Biochemist: A phenylalanine on a target loop meets two helices of this 88-residue minibinder. The target is a DUF1499 domain-containing protein from Minwuia.

Target sequence: MIDFATFELNRKPNQFLLAPDGLCQNATPHERAPSFDLPADMLINRFRTVALAEPRVRVLEDERRRGQMVFVQKSKVFRFPDHVDVLAIEMPEGRSTIAVYSRSRLGYRDFGVNRRRVHDWLAKLEN

Starting binder: MADRLYRAVDAAERAYQDLARRMERESDPERRAELARRAYRAFERLAREVDRRPADSEALRELREDVALKRDWLRRFLLPLLRRVARR

The two are predicted to dock like this:
Amino acid sequence: MIDFATFELNRKPNQFLLAPDGLCQNATPHERAPSFDLPADMLINRFRTVALAEPRVRVLEDERRRGQMVFVQKSKVFRFPDHVDVLAIEMPEGRSTIAVYSRSRLGYRDFGVNRRRVHDWLAKLEN
Amino acid sequence: MADRLYRAVDAAERAYQDLARRMERESDPERRAELARRAYRAFERLAREVDRRPADSEALRELREDVALKRDWLRRFLLPLLRRVARR
Repeated sequence: MIDFATFELNRKPNQFLLAPDGLCQNATPHERAPSFDLPADMLINRFRTVALAEPRVRVLEDERRRGQMVFVQKSKVFRFPDHVDVLAIEMPEGRSTIAVYSRSRLGYRDFGVNRRRVHDWLAKLEN
Repeated sequence: MADRLYRAVDAAERAYQDLARRMERESDPERRAELARRAYRAFERLAREVDRRPADSEALRELREDVALKRDWLRRFLLPLLRRVARR
């Protein structure tokens, strides 16, 4: 489980970080996170539901009391693991935002897989 | 020179993705083993090419490690397929 405030991105083109401004002190997000009109505890539970509905996904770490979880998704044939860290963050007036870090654990280049996963999962989260 | 190496990495990664897609549609054990062997050999050759370079930067050390890990993972996947085919 990474610490979003302090972790460093690797130099490989096999990862994608989406996060709100000011959270990541030692990493530059690839994309700014949206906000949501629901509490963080509901957001993380909804994210978990979306993630587990995807094929070959499992929970690796569950710290939902702190708003954080880690998932793994394995590729279909060779079973290569990609990890997904998520943090749900409270905002004023019962709103929330999110940080998501998706990366391949094997190989150098992902050809956009991690970016597409984050975008696809967030799109399903808003439905 | 570095551009050539990363182009070789990209080529091997693209070959892997094509072979993985073909294996999704392949049910014959011998053809699956052949496709997996090709994926392994692509990374085995790439690993040797990377190993011939001095590891004098963090980027090259990371690349060597990444390529070696993927080569080794593909080998571990391949061996059971070969044993299954050999028992027939």

Structural biologist: That is target F78. Binder helices 1 and 3 also reach target F80, the loop from L106 to F111, and R11 and K12. All structures and binding effects here are computed, with none measured in a laboratory.

Biochemist: Each trial makes replacements in the template, the best binder so far. Take K70->R, where the helix 3 lysine rests against target F80. Should I expect better or worse binding?

Structural biologist: Worse, by prediction. Arginine keeps F80 and hydrogen-bonds to the target L106 backbone. Binder L69 gains L106, but binder L63 loses target Y108, so the larger group may shift the helix.

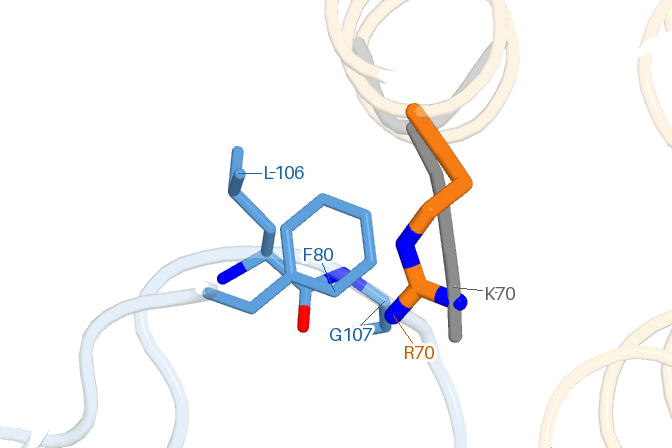
K70->R beside target F80, L106 and G107, with the old side chain gray, the new one orange and target residues blue. Throughout, dashed lines are the polar contacts of just the one model drawn; the discussion ignores those that don't recur across predictions.

Biochemist: On helix 1, E13 hydrogen-bonds to the target Y108 backbone and touches F111, while M23 contacts target V77 and F78. Does E13->R + M23->L tend to improve or spoil binding?

Structural biologist: It spoils predicted binding badly, leaving no reliable pose. Reversing a charge near target R109 could be responsible, but neither replacement is isolated.

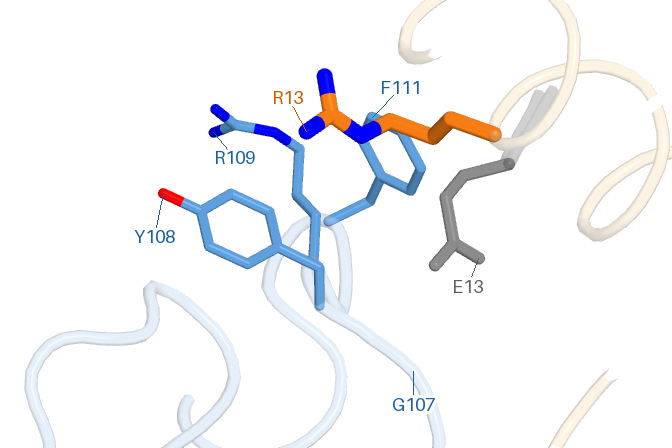
E13->R, overlaid on the template pose, with target Y108, R109 and F111.

Biochemist: Y6 on helix 1 lies against target Y108, and L74 on helix 3 against target F78 and F80. Is Y6->I + L74->K an improvement or a liability?

Structural biologist: A serious predicted liability, with no dependable placement. Lysine probably sits poorly between phenylalanines, though losing the tyrosine may also matter.

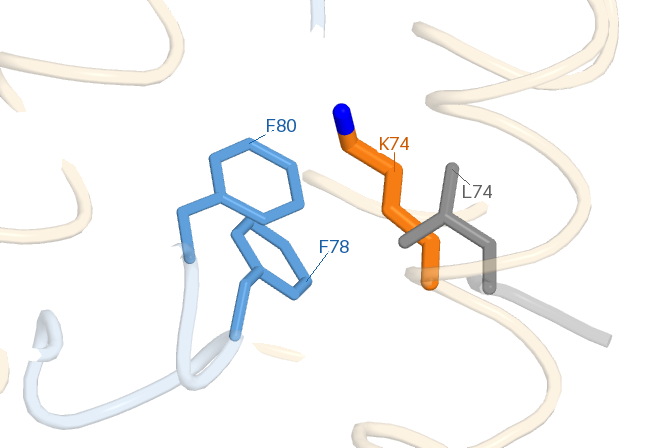
L74->K beside target F78 and F80.

Biochemist: W73 on helix 3 hydrogen-bonds to the target F78 backbone and covers F80, P81 and L106. True or false: W73->S would favor binding.

Structural biologist: False; predicted binding falls sharply. The pose changes, and serine touches only F78. Tryptophan's broad ring and NH donor apparently anchor this region.

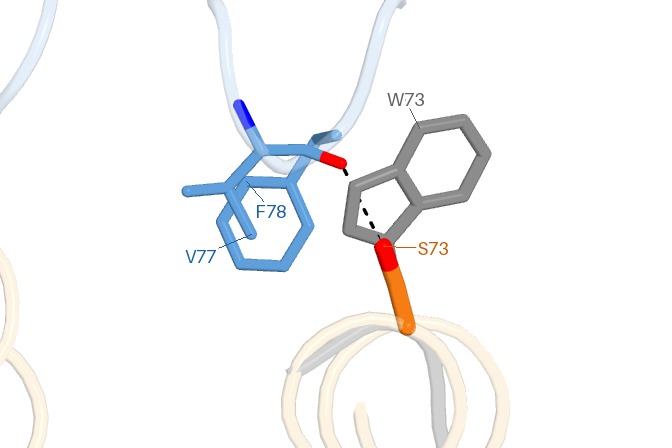
W73->S with target V77 and F78, the old binder overlaid on the new pose.

Biochemist: E62 on helix 3 forms a salt bridge with target R11. How does E62->K compare with the template?

Structural biologist: Predicted binding is about the same. Lysine finds no lasting contact, and binder E58 also loses its bridge to R11, so those ion pairs seem dispensable in this template.

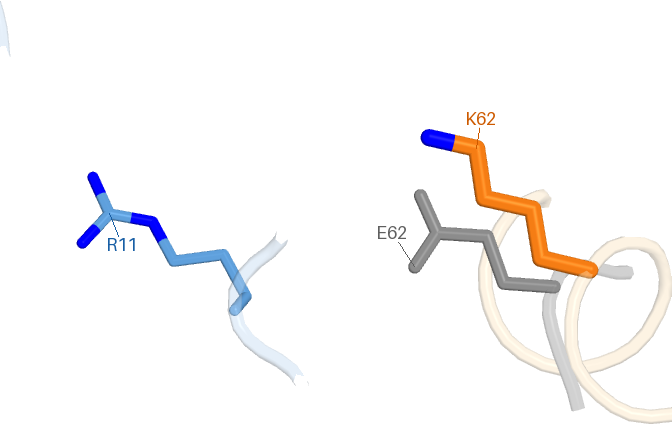
E62->K near target R11.

Biochemist: On helix 1, Q17 touches target F111 and A20 touches target F78. Is Q17->S + A20->I better or worse?

Structural biologist: Predicted binding drops steeply, and the pose is uncertain. Isoleucine might crowd F78, or serine might leave F111 uncovered.

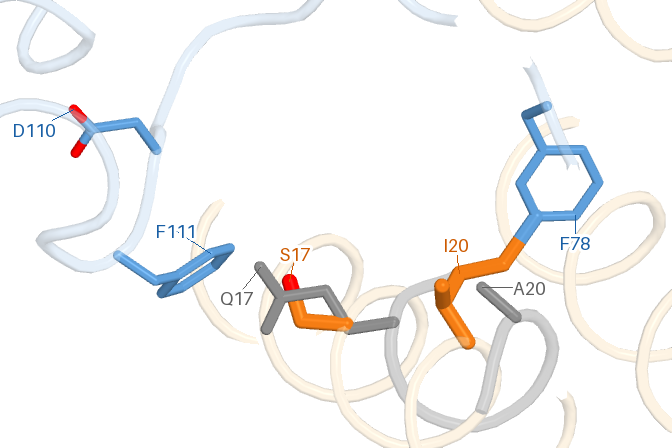
Q17->S + A20->I with target F78, D110 and F111.

Biochemist: E62 pairs with target R11, and binder F77 on helix 3 meets target V77 and F78. Does E62->D + F77->S help or harm?

Structural biologist: It does considerable harm in the prediction, which settles on no pose. Both new residues favor helices only weakly, and serine suits a greasy patch poorly, but their effects cannot be separated.

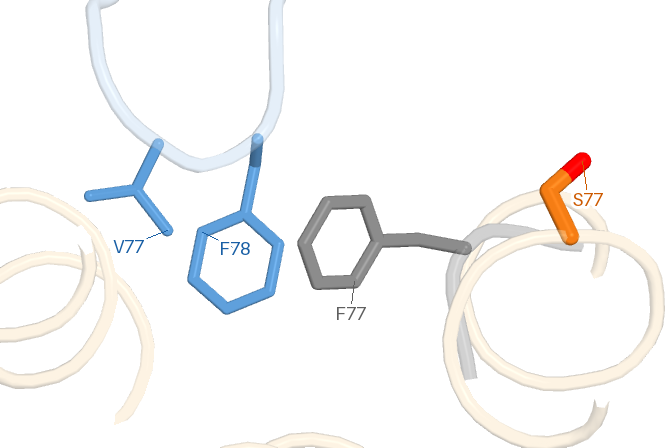
F77->S, overlaid on the template pose, with target V77 and F78.

Biochemist: Is E13->M alone an asset or a liability, given glutamate's contacts with the target Y108 backbone and F111?

Structural biologist: A major predicted liability, without a trustworthy pose. Methionine could cover a ring but lacks the carboxylate, suggesting that the backbone hydrogen bond is what counts.

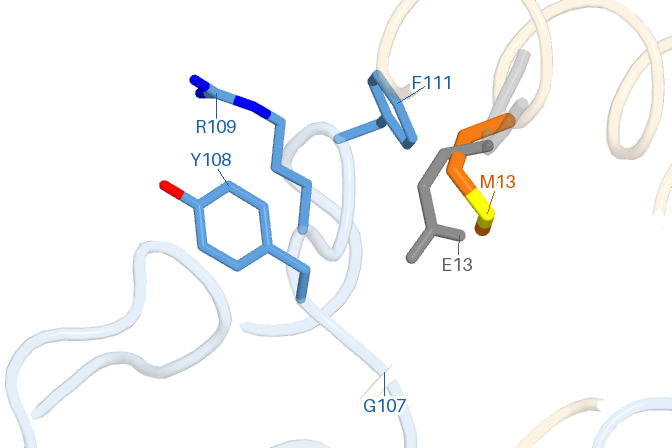
E13->M with target Y108, R109 and F111.

Biochemist: D66 on helix 3 touches target K12 and forms a salt bridge with it. True or false: D66->S would favor binding.

Structural biologist: True, as modelled, and it becomes the template. Serine still touches K12 and now meets target G107, hydrogen-bonding to its backbone through both side chain and main chain. Binder E13 adds a bond to the target R109 backbone, and E62 gains target N10 and the R11 backbone, although E58 loses its salt bridge. The smaller residue probably lets the helix settle closer.

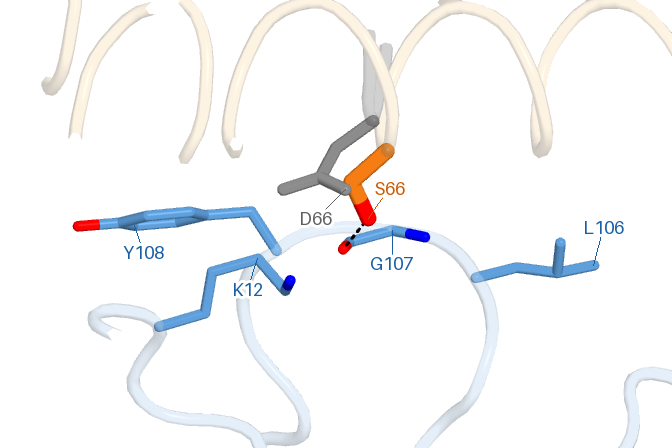
D66->S with target K12, G107 and Y108.

Biochemist: R31 on helix 2 has no stable target contact. How does R31->K compare?

Structural biologist: Its predicted binding roughly matches the template's. Binder S66 gains a hydrogen bond to target K12, but the lysine itself stays clear of the interface, where a conservative change should matter little.

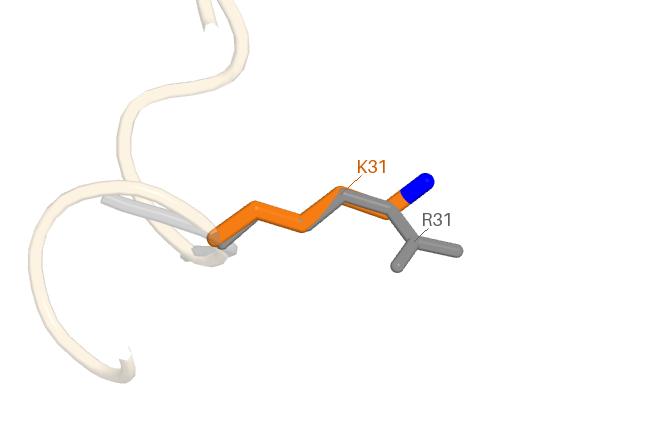
R31->K, with no target residue close enough to draw.

Biochemist: E13 now bonds to the target Y108 and R109 backbones and touches F111; binder L79 on helix 3 holds no contact. Better or worse with E13->D + L79->R?

Structural biologist: Much worse, the prediction says. Aspartate keeps F111 but neither hydrogen bond, and arginine engages nothing. Binder E24 gains a salt bridge to target K76, while E62 and S66 shed contacts. Aspartate is probably too short, though L79->R could contribute.

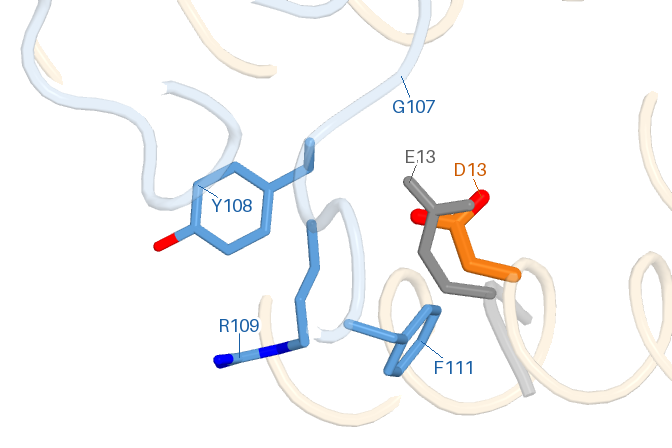
E13->D with target Y108, R109 and F111.

Biochemist: Y6 contacts target Y108, and A36 on helix 2 just grazes target F78. Does Y6->W + A36->V improve or spoil binding?

Structural biologist: It largely spoils predicted binding, and no clear pose emerges. Either added bulk could cause crowding.

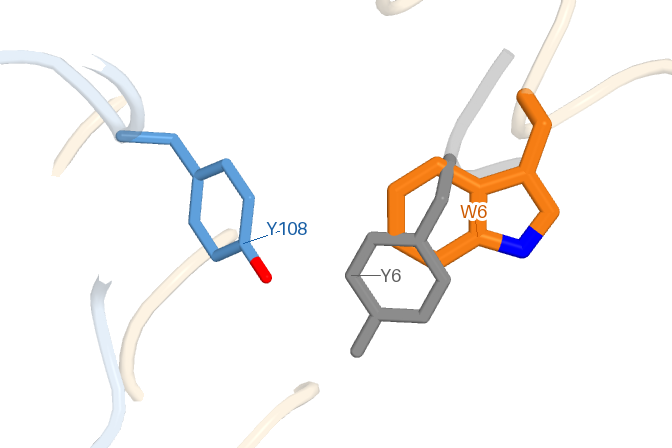
Y6->W, overlaid on the template pose, with target Y108.

Biochemist: E62 now touches target N10 and R11, with a salt bridge and a backbone hydrogen bond to R11. Is E62->L a gain or a liability?

Structural biologist: A large predicted liability. Leucine only rests on R11. Binder S66 makes new contacts but loses a bond to target G107, and E13 loses its bond to R109. Lysine was tolerated before D66->S, so glutamate may matter more in this template, or the site may simply prefer polar residues.

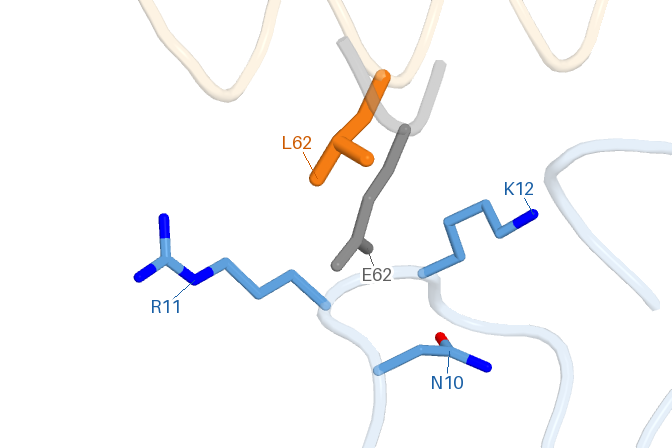
E62->L with target N10, R11 and K12.

Biochemist: True or false: Y6->E, replacing the ring against target Y108, would favor binding.

Structural biologist: False; it is predicted to disfavor it. Glutamate keeps no steady contact, and binder S66 stops packing against target K12. The aromatic contact was probably useful.

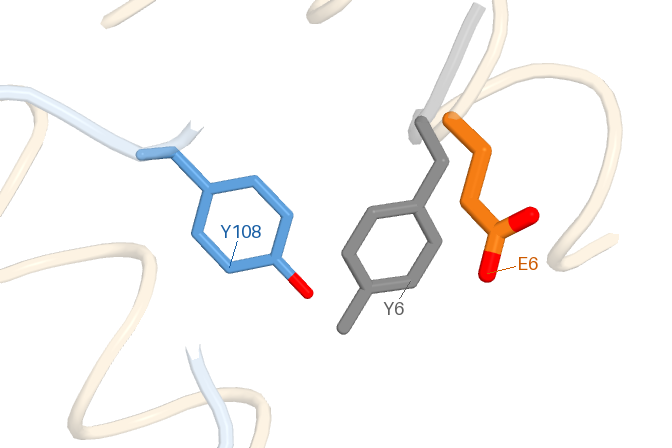
Y6->E near target Y108.

Biochemist: V9 on helix 1 touches target Y108, and E13 holds that loop's backbone and F111. How does V9->I + E13->M compare?

Structural biologist: Predicted binding is far weaker, with the pose unresolved. E13->M did that alone earlier, so we learn little about isoleucine.

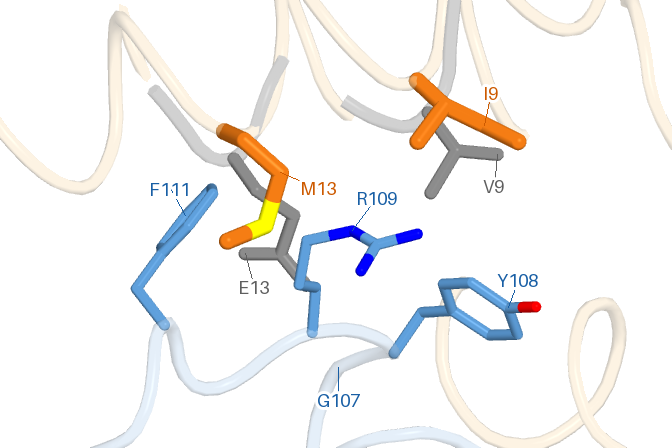
V9->I + E13->M, overlaid on the template pose, with target Y108, R109 and F111.

Biochemist: Binder D10 on helix 1 forms a salt bridge with target R109, and S66 contacts target K12 and G107. Is D10->N + S66->H better or worse?

Structural biologist: Far worse as computed, with no credible pose. Histidine may be too large beside G107, but the neutralized aspartate could share the blame.

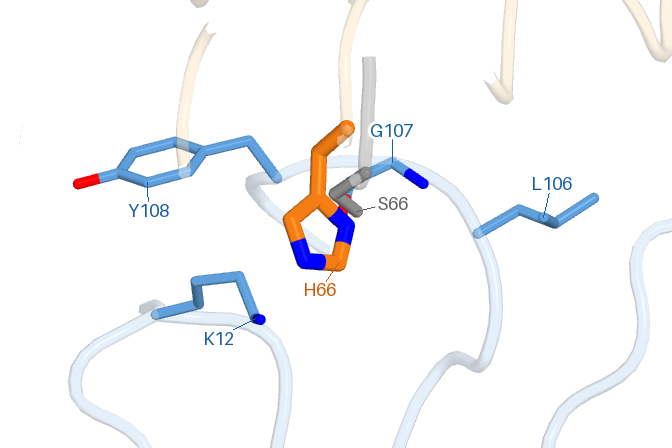
S66->H with target K12, G107 and Y108.

Biochemist: Binder F77 lies against target V77 and F78. Does F77->A help or harm?

Structural biologist: It seems to do neither in the prediction. Alanine retains F78, and binder A36 now contacts it too, perhaps compensating, while E62 loses target N10. Losing the ring is therefore unlikely to explain the E62->D + F77->S result by itself.

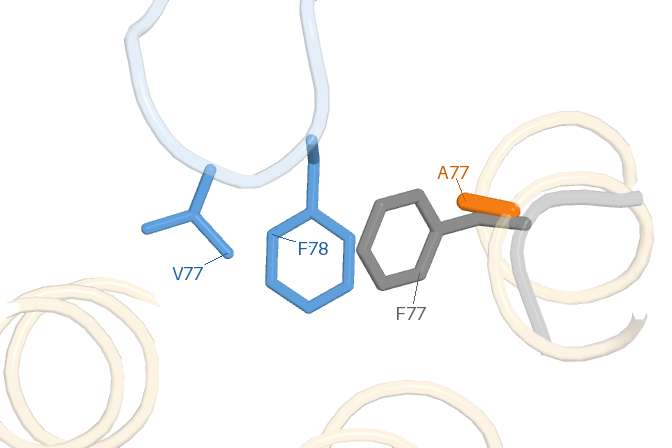
F77->A with target V77 and F78.

Biochemist: M23 covers target V77 and F78, and K70 now touches target F80, L106 and G107. Is M23->A + K70->A an improvement or a liability?

Structural biologist: A severe predicted liability, with no convincing pose. Both remove long side chains that probably fill space at the interface, and either could be decisive.

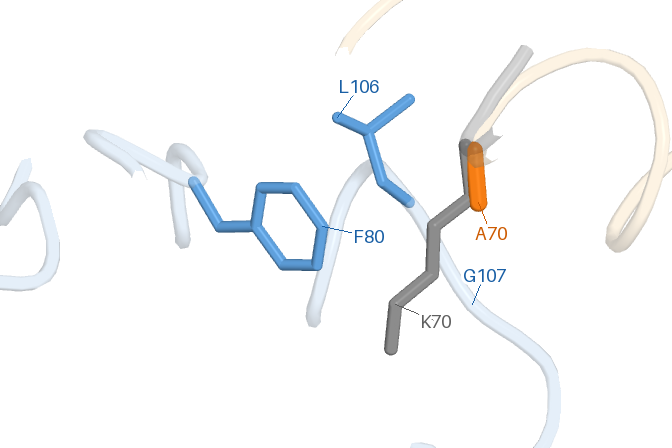
K70->A with target F80, L106 and G107.

Biochemist: Y16 on helix 1 contacts target F78 and F80, while R88 at the binder's tail holds no contact. True or false: Y16->L + R88->A would favor binding.

Structural biologist: True, by prediction, and both are carried forward. Leucine touches only F80, and alanine stays off the target. Binder A20 gains target V77, while E24 loses target K76. A smaller hydrophobe may fit the phenylalanines better, though neither replacement is tested alone.

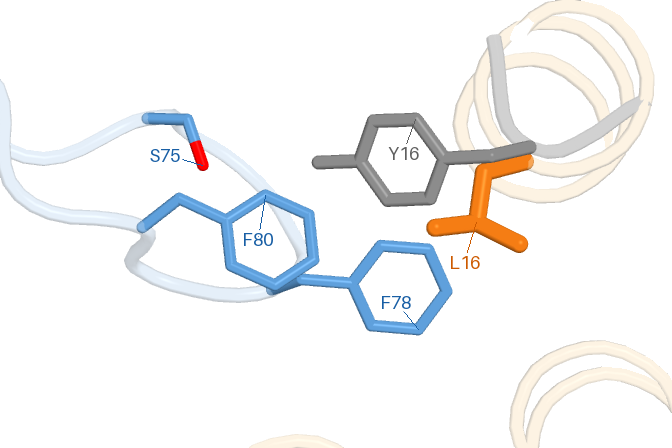
Y16->L with target S75, F78 and F80.

Biochemist: Which design is best overall?

Structural biologist: The one with D66->S + Y16->L + R88->A. Its predicted binding is far better than the starting binder's, and its interface is modelled with confidence.

Final binder: MADRLYRAVDAAERALQDLARRMERESDPERRAELARRAYRAFERLAREVDRRPADSEALRELRESVALKRDWLRRFLLPLLRRVARA

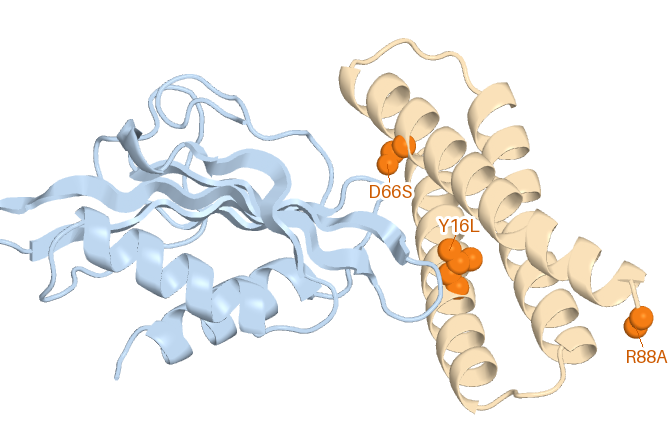
The final complex, with the target pale blue, the binder pale orange and side chains that differ from the start as orange spheres.

Biochemist: What does this target want from a binder?

Structural biologist: The predictions favor hydrophobic cover for target V77, F78 and F80, plus hydrogen bonds to the backbone from G107 to R109. The clearest support is for binder W73 as a large aromatic donor, E13 as an acceptor with enough reach, a small polar S66, and Y6 against target Y108. Alongside S66, they favor keeping E62 by target N10, R11 and K12, and lysine does better than arginine at 70.

Binder L16, A20, M23 and L74 supply nonpolar packing and D10 pairs with target R109, but their evidence comes only from paired replacements. Binder F77 tolerates alanine. The predictions argue against shrinking W73 to serine, removing the carboxylate at 13, or placing leucine at 62 or glutamate at 6. More tentatively, they discourage bulk at 20 or 66 and charge at 74.